Engineer: The target is a CYTH domain-containing protein from Oscillospiraceae.

Target sequence: MKETEYKFLVDRKKFYEIMQLIKDRYTDAEYKDVIQINYYYDTDDNYLLSNHTTLRARQTENSLRLELKESQQLTGNDYSTANETCMDIERLKSDITLESGKFAWIPFSLQGELITHRTSIRPSDSLSIDFDVNFYLGKCDYEIEMEFKDMAEKGTKVLVDKLELMQYINTVGGKARRFFLYKAETL

Starting minibinder: MSEAMRLIDRFPDLSDTYQELSRRPPGVSPQERQAFEDAWREIRRELRRALERERREFRRARRR

The predicted pose of the binder on its target:
């Protein structure tokens, strides 16, 4: 499944300022709060990460899902795209081996976890906004994701510009990359 | 508010405190680092267990 999204990294104050602006703008939209524990799987030398790929088990209050995300960035765009496949699983395992696809038959081991408090709003069927507070390896960061369908691309860009968010475009990388970079720094 | 939501609220301040200590001379002592790591590990364990209990309860409620 294709995902297209803007990702912003902001400080704690800006994070809650933008969240309040969005809540004030979309008063009829439903808000959801979810706690996620993301369990990252890779080889010890980061084979998946080196191939722009993330394998994670994501646990919430009502689900446990194995997710494979292959990331791409289109030339000339300020947003990223990715292909994601998901399946429900019964329990966490210390090792995971995929049975099909590009990365089949490679044993991936649990490398650690990132915990997210996600506040989600869905202004329309074609736009989702996630306010993530992420906790990993003793660090906390604040992330805003705006996921949109192709029909909402222009409207999402207008919103991003009105909120003056372009200066906060995440150039460091997604959650998995940030987790593994910080893990390497603290060993 | 759920148990998991109460536990998650402790992480931002714990993280900010540790980061502030690590930036100020003489930095974080070995005892302070161990105490932080122990607190972090324990809250994470408690959170994981709370989510696992809530998921099991959710699945049972749907089957009834």

Analyst: Every structure and binding outcome here is a computed prediction, not a measurement.

Engineer: Binder I8, in helix 1, rests against target I35, H117 and F135. What does I8S do?

Analyst: It is predicted to weaken binding greatly, and the binder can no longer be placed reliably. Small, polar serine probably leaves this hydrophobic patch uncovered. The starting design remains the current lead.

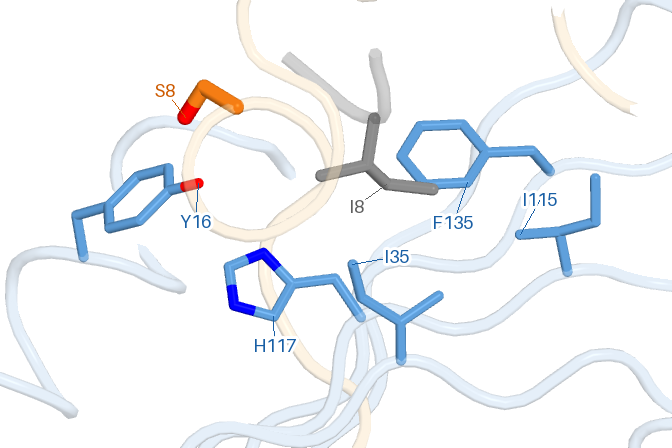
I8S is overlaid on the earlier pose near target I35, H117 and F135, with the old side chain gray, the new one orange and target residues blue. Dashes in these pictures mark polar contacts in a single prediction; some don't hold up in repeat predictions, and the text doesn't count them.

Engineer: Binder E52, in helix 2, only grazes target Q59. How about E52N?

Analyst: Predicted binding is essentially unchanged, so E52 stays. Asparagine makes a hydrogen bond to target Q59, which may be worth little more than the bonds to water it replaces.

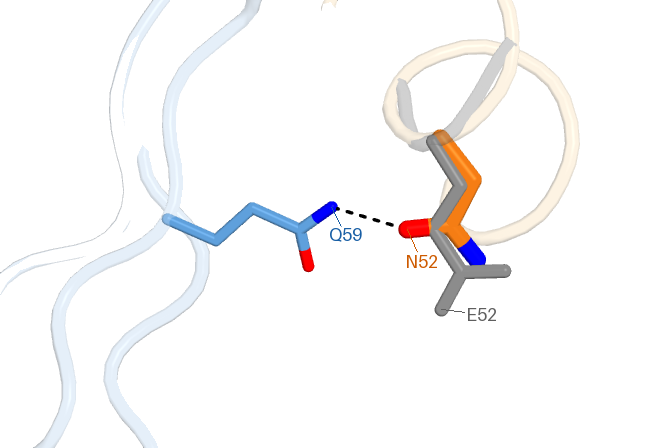
E52N is shown beside target Q59.

Engineer: And L47E, where the helix 2 leucine lies against target I35 and I115?

Analyst: The calculation strongly disfavors it, and L47 is kept. No dependable bound structure emerges, plausibly because a carboxylate between isoleucines must shed water without gaining a polar partner.

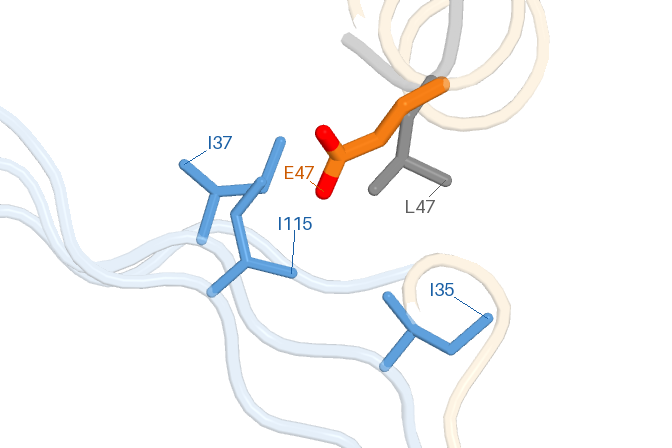
L47E is overlaid on the earlier pose near target I35, I37 and I115.

Engineer: Binder F36, also in helix 2, covers target G138. What happens with F36L?

Analyst: It is computed to be neutral and is not adopted. Leucine has no lasting contact with the target, which suggests that the ring's contact with the glycine contributes little.

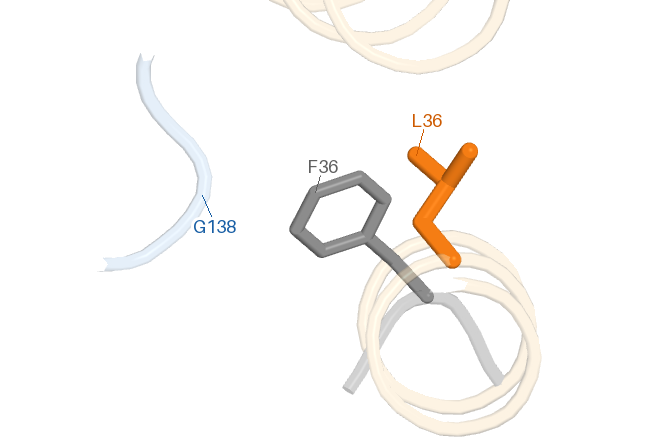
F36L is shown with target G138.

Engineer: What about L51R? That helix 2 leucine touches target I35, I37 and E61.

Analyst: This mutant is predicted to bind far more weakly and is dropped. Its placement is uncertain. Although arginine could in principle pair with target E61, its charge probably suits the neighboring isoleucines poorly.

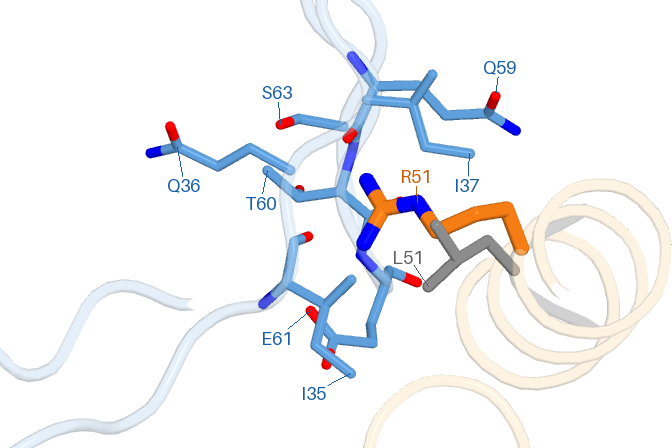
L51R is overlaid on the earlier pose near target I35, I37 and E61.

Engineer: In the binder, D13 forms a salt bridge with target R12, F36 meets target G138, and R59 pairs with target E90. Binder R55 lies along target E61 to L64, hydrogen bonding to the backbones of E61 and E90. How does D13N/F36M/R55L/R59Y fare?

Analyst: It is computed to be highly unfavorable, so the starting design stands. There is no trustworthy complex to inspect. Removing the charged side chains may undo their polar contacts, but no single edit can be blamed.

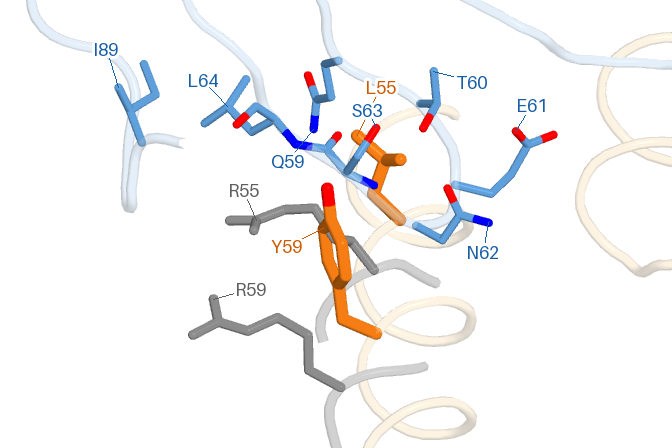
R55L and R59Y are overlaid on the earlier pose near target E61, N62, S63 and L64.

Engineer: Binder P12 sits in helix 1 against target F135. What does P12M do?

Analyst: It is predicted to strengthen binding, and this mutant becomes the current lead. Methionine keeps target F135 and reaches C140 and Y142. Elsewhere, binder A4 meets target I35 and binder L51 meets target Q59, while binder D13 loses its salt bridge to target R12. A longer nonpolar side chain probably covers this patch better, and removing proline may also help the helix.

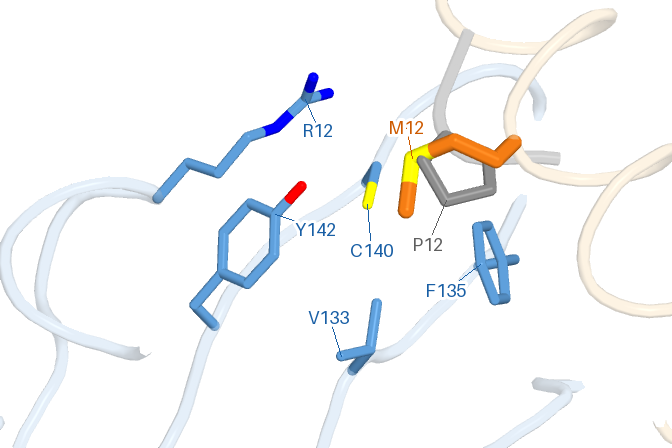
P12M is shown with target F135, C140 and Y142.

Engineer: Binder Q19, in helix 1, brushes target G138 and K139. And Q19E?

Analyst: The calculation has no real preference, so Q19 remains. Glutamate forms no persistent contact, even with target K139 close by. A nearby opposite charge does not guarantee a salt bridge.

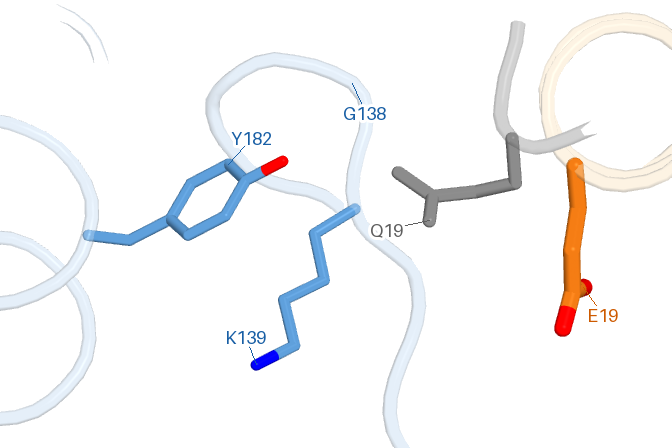
Q19E is shown with target G138, K139 and Y182.

Engineer: Binder F11 now touches target I115 and F135, and binder L51 touches target I37, Q59, T60 and E61. Binder E54 lies against the similarly charged target E61, and binder F58 against target N62. What of F11K/L51M/E54D/F58Y?

Analyst: Predicted binding is much weaker, and the set is discarded. No reliable binding arrangement is found. Lysine facing the hydrophobic target I115 and F135 is a plausible cause, though its effect cannot be separated from the others.

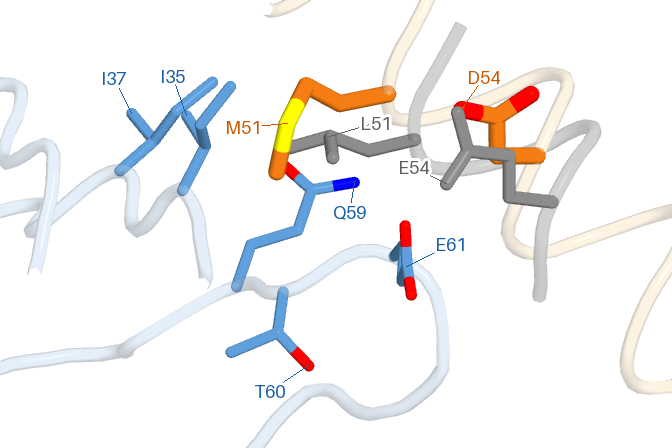
L51M and E54D are shown with target I37, Q59, T60 and E61.

Engineer: In the current lead, F36 contacts target L137 as well as G138. What does F36L do here?

Analyst: Computed binding again holds level, and F36 stays. Leucine loses regular contact with the target, so the ring seems dispensable in this setting too.

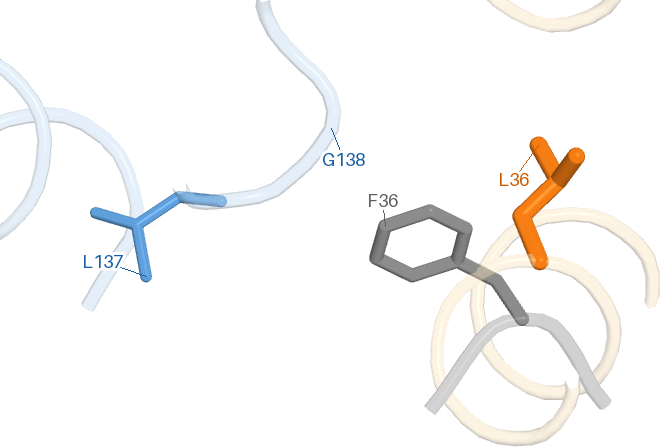
F36L is shown with target L137 and G138.

Engineer: Binder S15, in helix 1, just skims target F135, G138, K139 and C140. How about S15F?

Analyst: The calculation favors it, and it joins P12M in the current lead. The ring settles against target G138, K139 and C140, probably filling space that serine leaves open. Binder R48 also gains a backbone hydrogen bond with target Q59, while binder I8 loses contact with target F135.

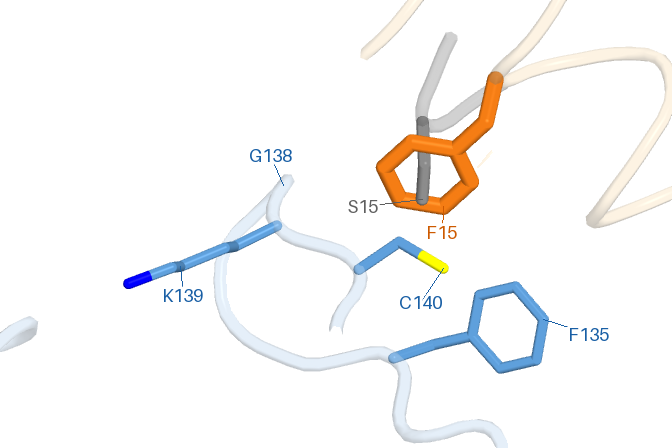
S15F is shown with target F135, G138, K139 and C140.

Engineer: Its neighbor, binder D16, forms a salt bridge with target R12. What happens with D16Y?

Analyst: It is predicted to weaken binding and is not kept. Tyrosine lies against target R12 and hydrogen bonds to both R12 and Y142, while binder W40 trades target Y136 for I115. The new contacts apparently fail to make up for the lost charge pair.

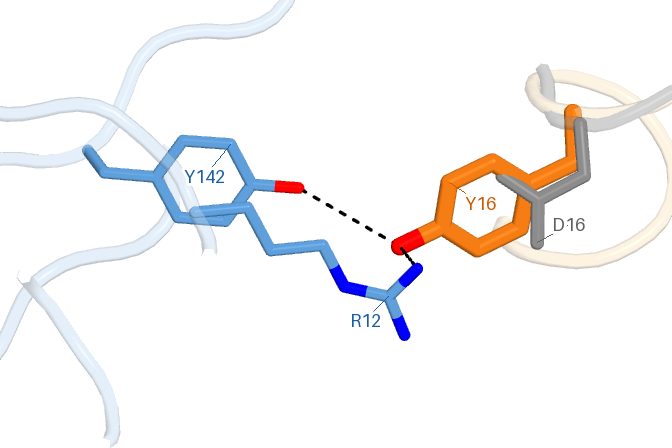
D16Y is shown with target R12 and Y142.

Engineer: What about R59Y alone, replacing the helix 2 arginine that pairs with target E90?

Analyst: Predicted binding is about the same, so R59 stays. Tyrosine only brushes target N62, S63 and L64, and binder I8 regains target F135. This salt bridge appears optional, hinting that the earlier combination containing R59Y suffered from its other edits, although the background differs.

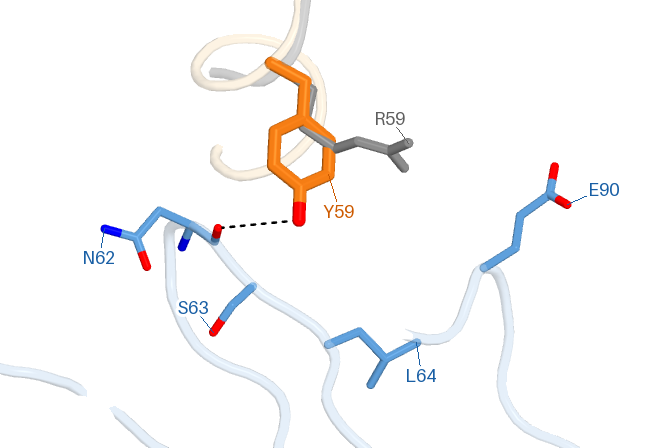
R59Y is shown with target N62, S63, L64 and E90.

Engineer: Binder R48, in helix 2, has that backbone hydrogen bond with target Q59. And R48S?

Analyst: It is computed to make little difference and is left out. Serine retains the backbone bond and adds hydrogen bonds to target Y39 and Q59. As with E52N, competition from water may cancel their benefit.

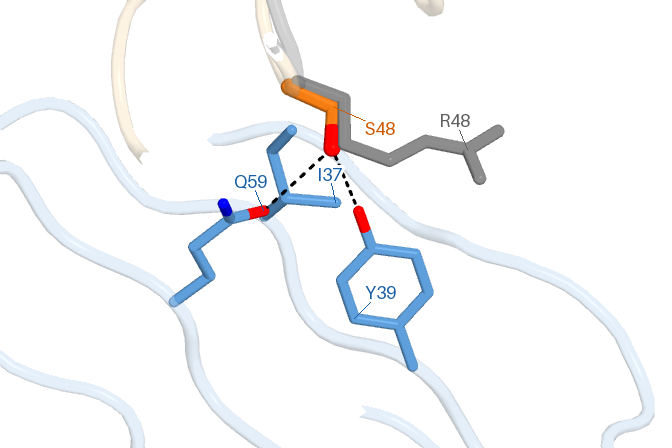
R48S is shown with target I37, Y39 and Q59.

Engineer: Binder W40, in helix 2, leans on target F135 and Y136. How does W40Y fare?

Analyst: This mutant is predicted to bind more tightly and becomes the current lead. Tyrosine contacts target Y136 and G138 and hydrogen bonds to the backbone of target Y136 and L137, while binder R48 loses its bond to target Q59. A smaller ring carrying a hydroxyl may better suit the polar groups along this edge.

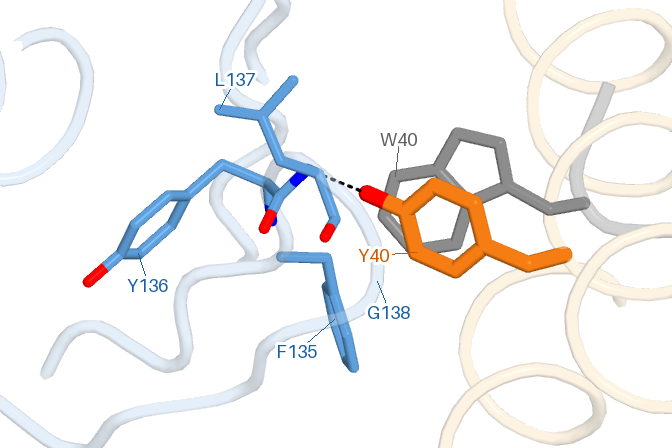
W40Y is shown with target F135, Y136, L137 and G138.

Engineer: Binder P26 lies in the loop, without lasting target contact. What does P26G do?

Analyst: Predicted binding hardly moves, and proline remains. Glycine also stays clear of the target, which probably explains the indifference.

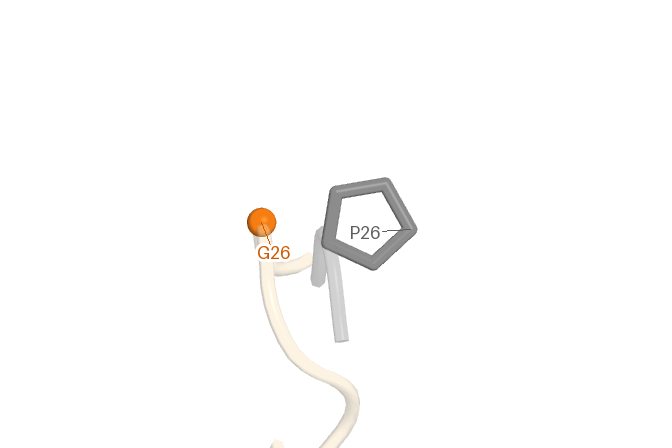
P26G is shown with no target residue near enough to draw.

Engineer: Binder F11 touches target I115 and F135, and binder D16 pairs with target R12. Binder R44 lies on target I115 and E113, forming a salt bridge with the latter, and binder F58 meets target N62. What about F11L/D16E/R44V/F58R?

Analyst: The combination is computed to be favorable and is carried into the current lead. Binder L11 preserves the hydrophobic contacts, and E16 preserves the salt bridge to target R12. Binder V44 keeps target I115 but gives up E113. Binder R58 lies against target E61 and N62, making a salt bridge with the first and a hydrogen bond with the second.

Meanwhile, binder Y40 leaves target Y136 and L137 to touch and hydrogen bond with target E113, and binder Y18 reaches target G138. The new charge pair may help, particularly with the acidic binder E54 so near target E61, but the gain belongs to the whole set.

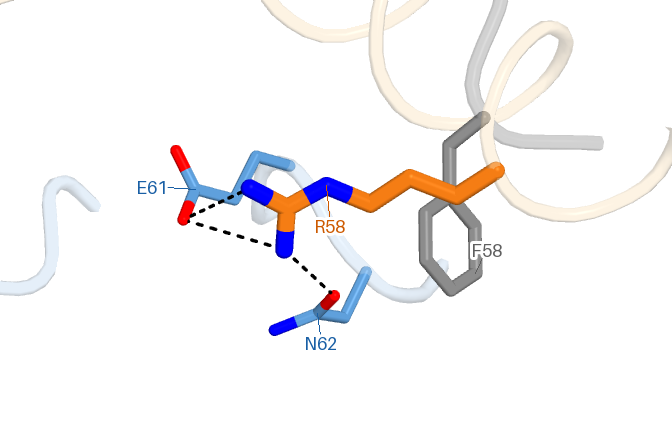
F58R is shown with target E61 and N62.

Engineer: Binder M12 now rests only on target F135. What happens with M12L?

Analyst: The calculation rates them about equally, so methionine stays. Leucine makes the same contact, suggesting that either nonpolar, helix-friendly side chain serves here.

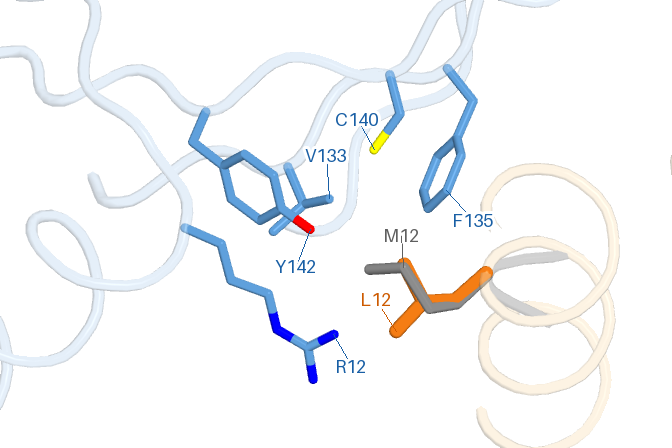
M12L is shown with target F135, C140 and Y142.

Engineer: Which design comes out best overall?

Analyst: The one carrying F11L/P12M/S15F/D16E/W40Y/R44V/F58R, which is predicted to bind far more tightly than the start.

Its sequence: MSEAMRLIDRLMDLFETYQELSRRPPGVSPQERQAFEDAYREIVRELRRALERERRERRRARRR

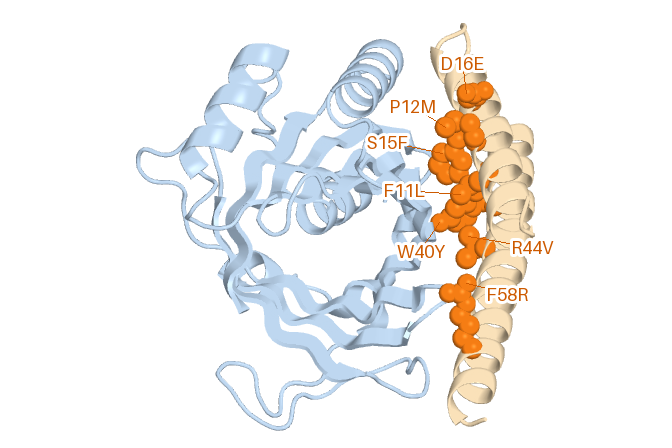
The final complex shows the target in pale blue and the binder in pale orange, with side chains that differ from the start as orange spheres.

Engineer: What does this target want from a binder?

Analyst: The predictions favor nonpolar coverage of the target's strand residues I35, I37, I115, H117 and F135. Binder I8, L47 and L51 carry that core, flanked by M5, L11 and V44. They also favor extending it with methionine or leucine at binder position 12 and phenylalanine at 15, toward target C140.

Around the rim, they favor tyrosine over tryptophan at binder position 40 and an acidic residue at 16 facing target R12. The best design also sets binder R55 and R58 against the target's E61 and N62 loop, though neither is tested alone. Binder positions 19, 26, 36, 48, 52 and 59 tolerate the single edits tried.

The calculation argues against serine at binder position 8, against the charges tried at 47 and 51, and against swapping the acid at 16 for tyrosine. Extra hydrogen bonds around target Q59 bring no predicted gain.